User: A phenylalanine sits amid the helical site on my target, a YfbU family protein from Moellerella wisconsensis. How does a 66-residue minibinder fit around it?

The target sequence: MKLTPIEKLQLLMLCDIYKQSNIQGNFNPQLIEDAIRSGNSWVIEENYASLINQPDIDDNKVALVFQILAMYRTIKSSYDKLSEADKQRLSEKLQPFGREKDLQFCGFDANLEADYFSIANMLKKSKRFIEITGLDSDSHTLMLPTYQKMLTVYTPLFNTRHMAEKLSVDDLIRIFSIRYESH

The starting binder: MSSRRIRLRDLLRDPRPDSPAARIVRDVFGVGLDDEISERLARIIRAFLPLVMGPEEAARQLRPPR

Computed backbone of the complex, before any changes:
């Protein structure tokens, strides 16, 4: 770790403030101060590497989660406007996984899709897509392949002008039926 | 150092409120043409639009990055 003279001064002042504030957290201000004063800034990196070197999530992953959730927003608004007859027809065509709960966003696998799980959780915390349940749900199974299959059907159904246009019951049947098609 | 001030209109070739890209971004991200956005959000929008409108249409809607 290389620190400029200004960064060293700022950290020393922050360490003094931190020590006076009785904050109980994950940082050791005395260690940081001693490391800077002695020219051993490598100690800071050794103790905090997982925090300070954490790579940012790829912007393309964030964009894909937005696309998936925009699809589910349209699905929810379209489903809520279906007649009872159309809801019943949808349920029958998608048996045994055609109930309203089976059509909701399922989250991501917290272990195998950790970045995507993290993105959806942060969207919930930032109060985006609040109408979608399950933003913080651990699916305990890979969901990205399923969502991407659904997107292959969904994306052609809308041009760029009609993001607010509702899906028909037949559109919904097509989107959800692909969940179980193998390639 | 202060971050650059970018508005959504700065990303778009056609900065009208009813353009296809402007409508999509408003609906999905809650961002209007005159809203300030971070450089990171701008990159996310640039990654998002090809996914929903296709790469050729997105290229017609977006100004190239600097």
């Amino acid at each position: 770790m290389k620190l400029t003279p200004i960064e060293k001064l700022q950290l020393l002042m922050l360490c003094d403030i931190y020590k006076q504030s009785n904050i109980q957290g994950n940082f050791n201000p005395q260690l940081i101060e001693d490391a800077i004063r002695s020219g051993n800034s490598w100690v800071i990196e050794e103790n905090y590497a997982s925090l300070i070197n954490q790579p940012d999530i790829d912007d393309n992953k964030v964009a894909l989660v937005f696309q998936i959730l925009a699809m589910y927003r349209t699905i929810k608004s379209s489903y809520d406007k279906l007649s009872e007859a159309d809801k019943q027809r949808l349920s029958e065509k998608l048996q045994p996984f055609g109930r309203e709960k089976d059509l909701q966003f399922c989250g991501f696998d917290a272990n195998l899709e950790a970045d995507y799980f993290s993105i959806a959780n942060m969207l919930k915390k930032s109060k985006r897509f609040i109408e979608i349940t399950g933003l913080d749900s651990d699916s305990h199974t890979l969901m990205l392949p399923t969502y991407q299959k659904m997107l292959t059907v969904y994306t052609p159904l809308f041009n760029t002008r009609h993001m607010a246009e509702k899906l028909s019951v037949d559109d919904l049947i097509r989107i959800f039926s692909i969940r179980y098609e193998s390639h | 150092m202060s971050s650059r001030r970018i508005r959504l209109r700065d990303l778009l070739r056609d900065p009208r409120p009813d353009s296809p890209a402007a409508r999509i971004v408003r609906d999905v991200f809650g961002v209007g043409l005159d809203d300030e956005i971070s450089e990171r959000l701008a990159r996310i929008i640039r990654a998002f639009l090809p996914l929903v409108m296709g790469p050729e249409e997105a290229a017609r809607q977006l100004r190239p990055p600097r």

Expert: The structures and binding outcomes here all come from computation, with none measured. That phenylalanine, the target's F66, meets V28 and F29 on the binder's first helix and F48 on its second. Each trial mutates the binder and is compared with the baseline, the best design so far.

User: The first trial is R40F. The binder's R40 forms salt bridges with target D56 and D59, packs against D56 and hydrogen-bonds to the I57 backbone. What happens?

Expert: Predicted binding is weaker, and the model finds no reliable placement for the binder. Phenylalanine offers neither positive charge nor side-chain hydrogen bonds, which this acidic patch probably needs.

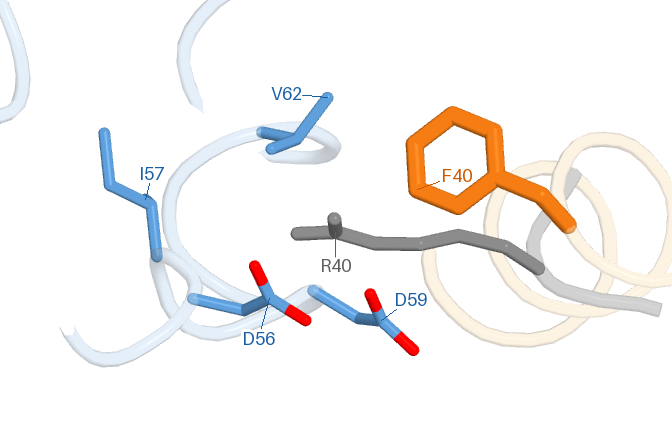
R40F near target D56, I57 and D59, with the old side chain gray, the new one orange and target residues blue. These views use one predicted model apiece and draw its polar contacts as dashes; some don't hold up in repeat predictions, and the text doesn't count them.

User: What about V52A, where the valine rests against target Q67?

Expert: The modelled interaction gets stronger, so V52A enters the baseline. Alanine only grazes Q67 and T155. Binder L51 gains contact with target L64, while R40 loses its packing against D56. A smaller side chain may let the second helix settle better.

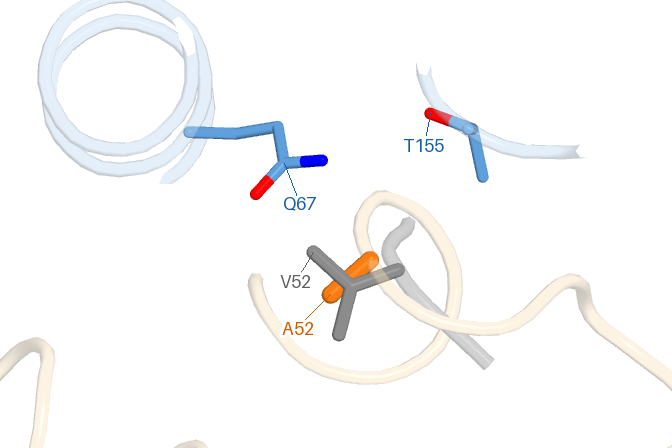
V52A beside target Q67 and T155.

User: And I24V/A47G? I24 lies against target T160 and M163, and A47 against N60.

Expert: Predicted binding is weaker. V24 meets target F158 instead, G47 just brushes A63, and binder L51 gains a backbone hydrogen bond to T155. Both mutations remove nonpolar surface and glycine can loosen a helix, so either could be responsible.

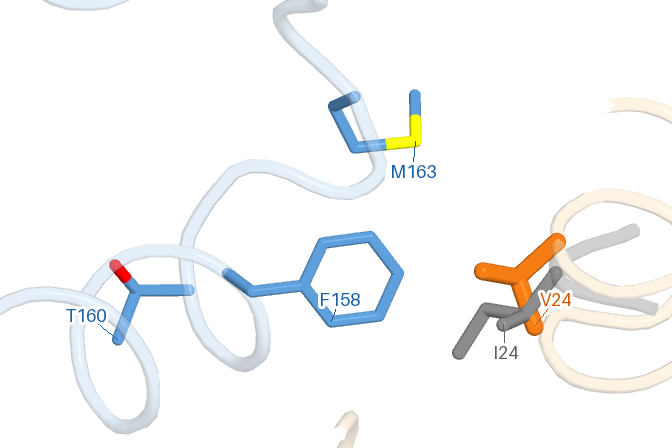
I24V with target F158, T160 and M163.

User: How does L51K/A52V fare? L51 covers target A63, L64 and Q67, while A52 skims Q67 and T155.

Expert: It is predicted to destabilize the complex greatly. K51 keeps those neighbors and adds a backbone hydrogen bond to Q67, V52 makes only glancing contacts, and binder A47 leaves target N60. Restoring valine undoes the earlier gain, and a charge beside nonpolar A63 and L64 may add to the cost.

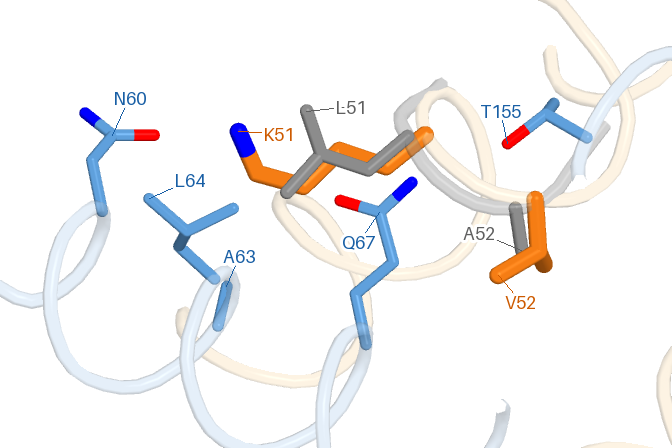
L51K/A52V near target A63, L64, Q67 and T155.

User: What does V28Y do? V28 nestles against target F66 and A70, and its backbone hydrogen-bonds to R128.

Expert: This variant is far less likely to bind, by the model, and its position on the target is uncertain. The space probably cannot hold an aromatic ring.

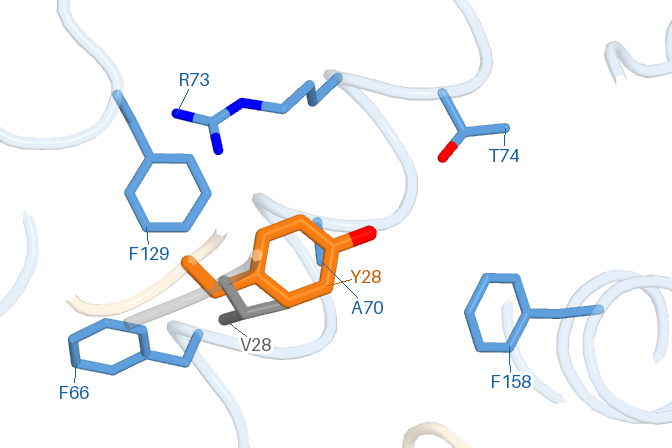
V28Y near target F66, A70 and R73.

User: And D10A, in a binder loop without lasting target contact?

Expert: Predicted binding is essentially unchanged. Alanine also stays clear of the target, so the position seems to matter little. The baseline keeps D10.

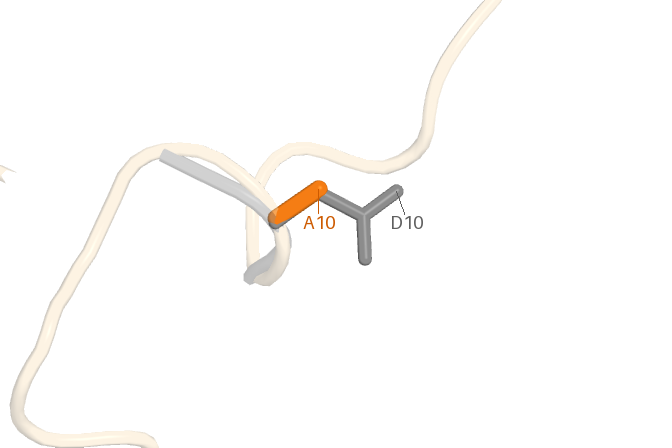
D10A, with no target residue near enough to draw.

User: What about I44R/E57L? I44 sits against target D59, V62 and A63. E57, on the binder's third helix, has no persistent contact.

Expert: The modelled interaction gets much weaker, with no dependable arrangement of the chains. Arginine may suit V62 and A63 poorly despite the nearby aspartate, though E57L could contribute.

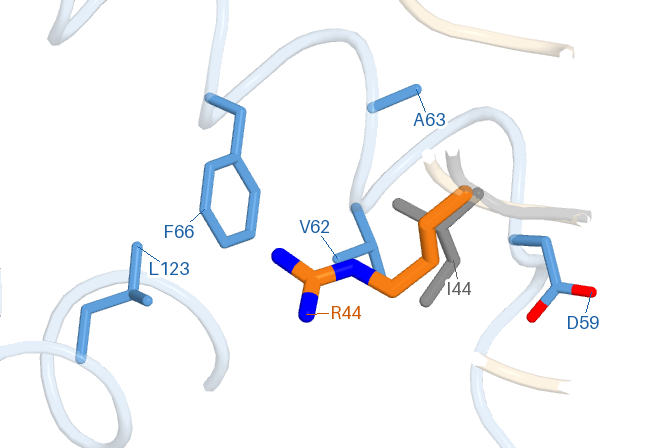
I44R, laid onto the baseline's pose, near target D59, V62 and A63.

User: Does L51I change anything, given leucine's contacts with target A63, L64 and Q67?

Expert: Predicted binding is weaker. Isoleucine touches the same residues and adds a backbone hydrogen bond to T155, so the contacts don't explain the loss. Branching close to the backbone may suit this helix less well.

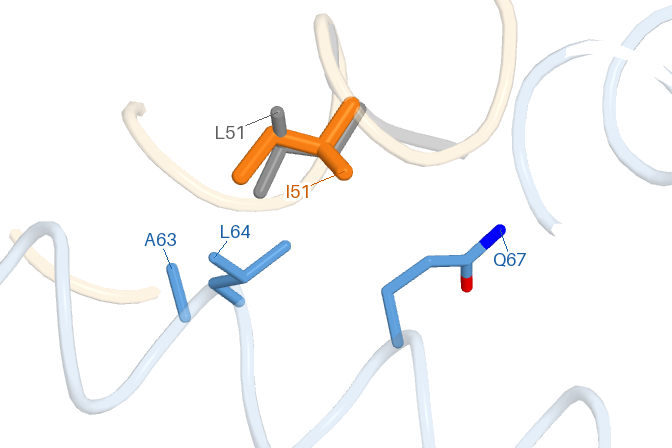
L51I beside target A63, L64 and Q67.

User: Next is D27N/F48Y. D27 touches target M163 and makes a backbone hydrogen bond to R73, while F48 leans on F66 and Q67.

Expert: The pair is predicted to destabilize the complex severely, leaving its geometry unclear. Tyrosine's hydroxyl may be hard to accommodate, or the lost charge near R73 may matter. This trial cannot separate them.

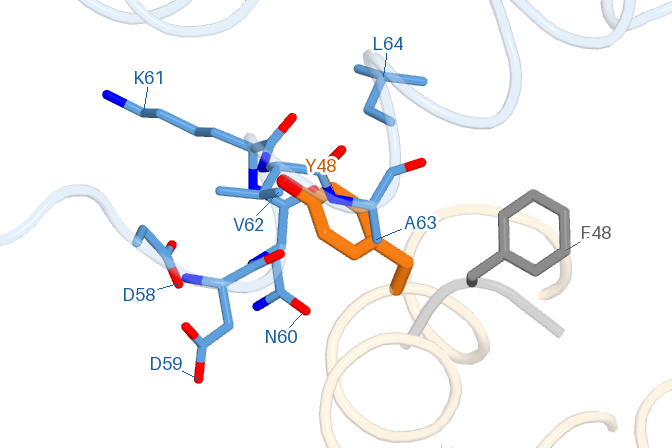
F48Y, laid onto the baseline's pose, near target V62, A63 and L64.

User: How about V28L, at the valine against target F66 and A70?

Expert: Predicted binding is much weaker, and no convincing complex emerges. Leucine is nonpolar and only a little larger, so together with V28Y this suggests a tight size limit.

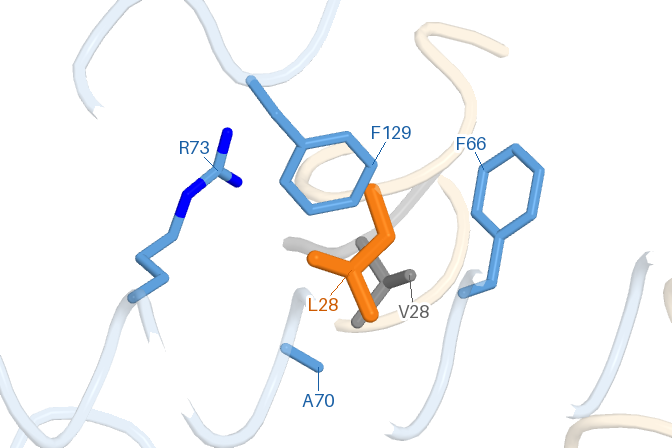
V28L near target F66, A70 and F129.

User: And F29K/I44T? F29 contacts target F66 and bonds to R128 through its backbone. I44 meets D59, V62 and A63.

Expert: By the model, the binder is much less likely to bind and has no well-defined placement. Both mutations make hydrophobic contact residues polar, a plausible cause, though their shares are unknown.

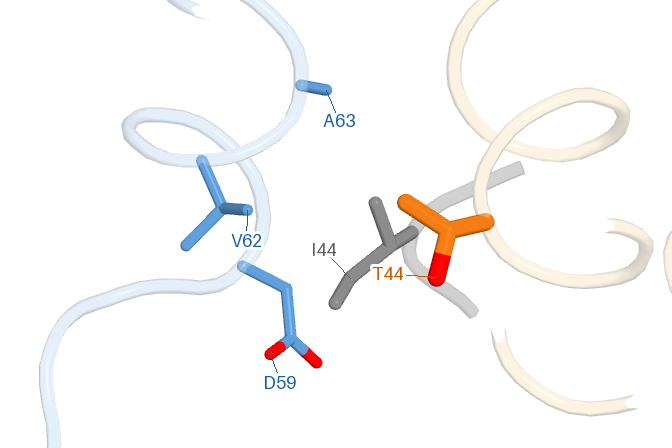
I44T, laid onto the baseline's pose, near target D59, V62 and A63.

User: What comes of D27Y/L41Q? D27 has its contacts with target R73 and M163, and L41 has no steady partner on the target.

Expert: Predicted binding is much stronger, and both mutations join V52A in the baseline. Y27 keeps the backbone bond to R73, packs against R73, F158 and M163, and hydrogen-bonds to T74, including its backbone. Q41 stays off the target. Elsewhere, binder R40 regains packing with D56 and A52 makes a backbone hydrogen bond to N159, while I44 loses packing with A63, and A47 with N60. Tyrosine's ring and hydroxyl are the likely source of the gain, but neither mutation is tested alone.

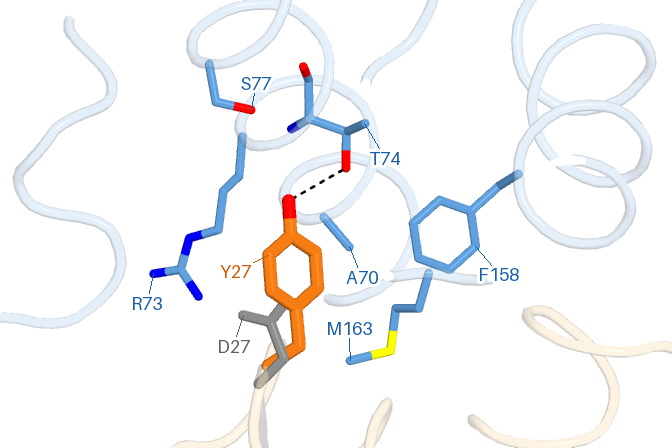
D27Y among target R73, T74, F158 and M163.

User: What about R23K, where arginine lies along target M163?

Expert: The modelled interaction stays about the same, and the baseline retains R23. Lysine also rests on M163, presumably offering a similar stretch of hydrocarbon.

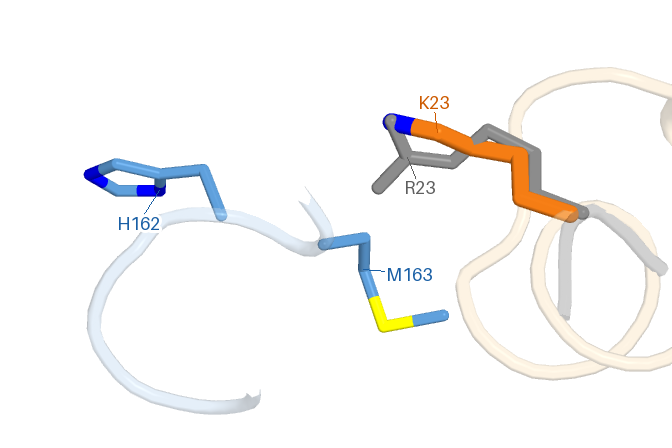
R23K beside target H162 and M163.

User: And Y27V, replacing the tyrosine that engages target R73, T74, F158 and M163?

Expert: Predicted binding is far weaker. Only the backbone bond to R73 remains, probably because valine is too short for the packing and has no hydroxyl for T74. Q41 is still present, which supports a major role for tyrosine.

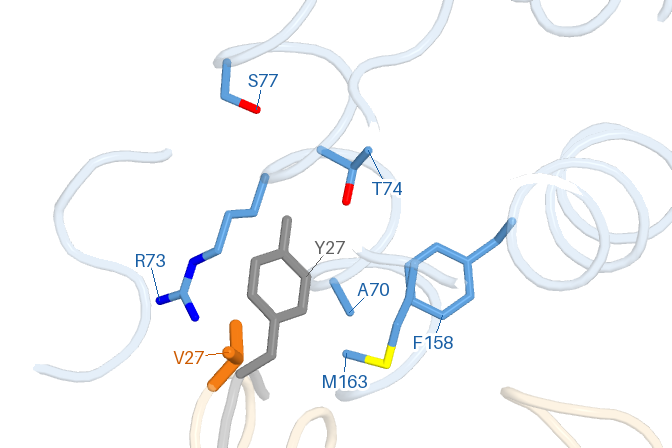
Y27V among target R73, T74, F158 and M163.

User: How does I24M do? I24 now touches target F158 and M163.

Expert: The variant is about equally likely to bind, by the model, so I24 stays. Methionine keeps both contacts, suggesting that this nonpolar spot tolerates different shapes.

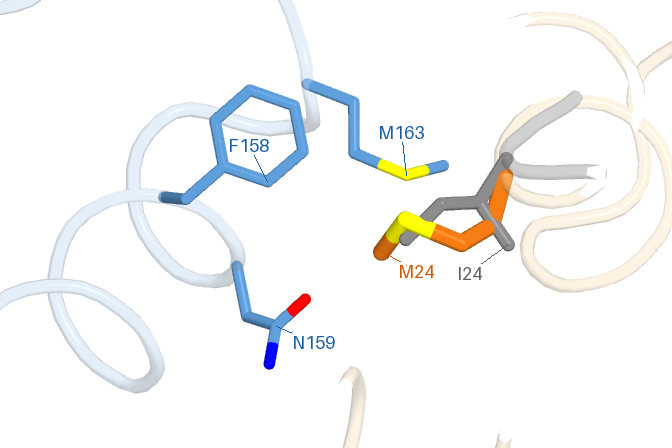
I24M near target F158, N159 and M163.

User: What about A47G alone? The alanine only skims target D59, N60 and A63.

Expert: It is predicted to destabilize the complex. Glycine retains a faint contact with A63. With so little contact to lose, added helix flexibility is a likely reason, and it could also explain the I24V/A47G result.

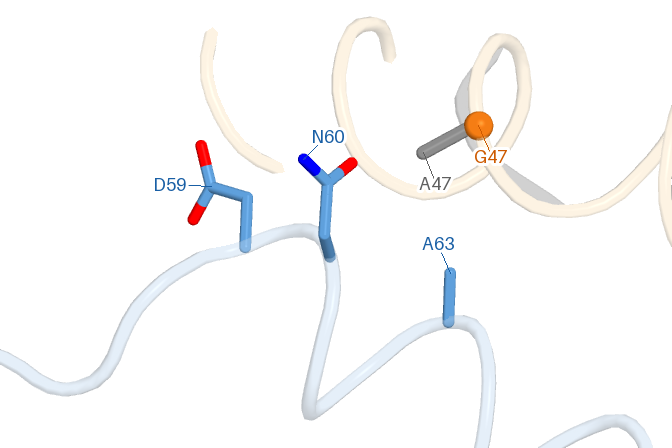
A47G near target D59, N60 and A63.

User: And Y27E/L51F? Y27 reaches target R73, T74, F158 and M163, while L51 spans A63, L64 and Q67.

Expert: The modelled interaction gets far weaker, and the binder's location becomes uncertain. Losing tyrosine could be enough, judging from Y27V, but phenylalanine may also crowd position 51.

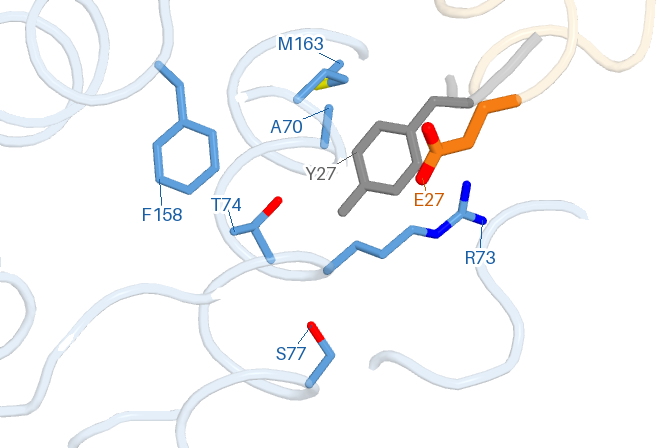
Y27E among target R73, T74, F158 and M163.

User: What does I44V/L51V do? I44 contacts target D59 and V62, and L51 contacts A63, L64 and Q67.

Expert: Predicted binding is much weaker. V44 keeps its partners and adds A63, but V51 retains only Q67, and binder R40 loses its packing against D56. The shortened reach at 51 is a plausible cause, though the mutations are not separated.

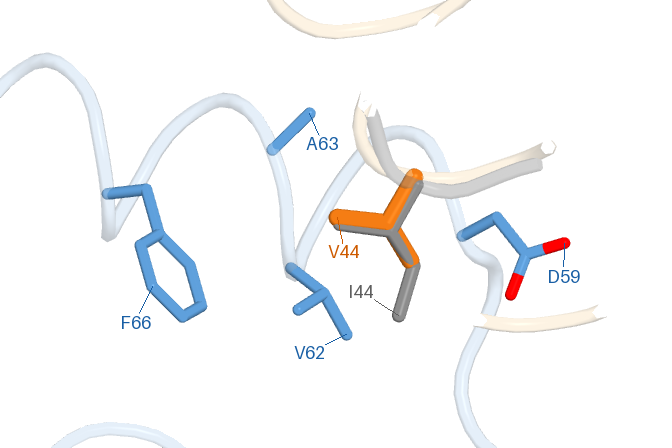
I44V near target D59, V62, A63 and F66.

User: Which design is best overall?

Expert: It is the one carrying D27Y/L41Q/V52A, with a confidently modelled interface and much stronger predicted binding than the start.

Its sequence: MSSRRIRLRDLLRDPRPDSPAARIVRYVFGVGLDDEISERQARIIRAFLPLAMGPEEAARQLRPPR

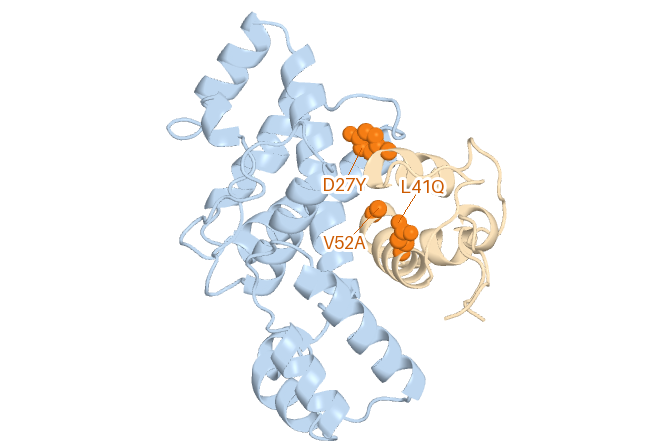
The final complex, with the target pale blue, the binder pale orange and side chains that differ from the start as orange spheres.

User: What does this target want from a binder?

Expert: The predictions favor a closely fitted hydrophobic center around target F66, made of binder V28, F29 and F48. Position 28 needs to stay small, while the evidence for both phenylalanines, and for I44 beside target V62, comes from paired mutations.

On one flank, they favor tyrosine at binder position 27, with its ring against target R73, F158 and M163 and hydrogen bonds to T74. On the other, they favor arginine at 40 facing target D56 and D59, with binder R43 also pairing with D59. Leucine suits position 51 over target A63, L64 and Q67, and alanine suits 47 and 52. There is latitude for lysine at 23, methionine at 24 and alanine at 10.

The predictions argue against extra bulk at 28, removing the ring at 27 or the charge at 40, glycine at 47, branching near the backbone at 51 or 52 and, more tentatively, polar side chains in the hydrophobic center.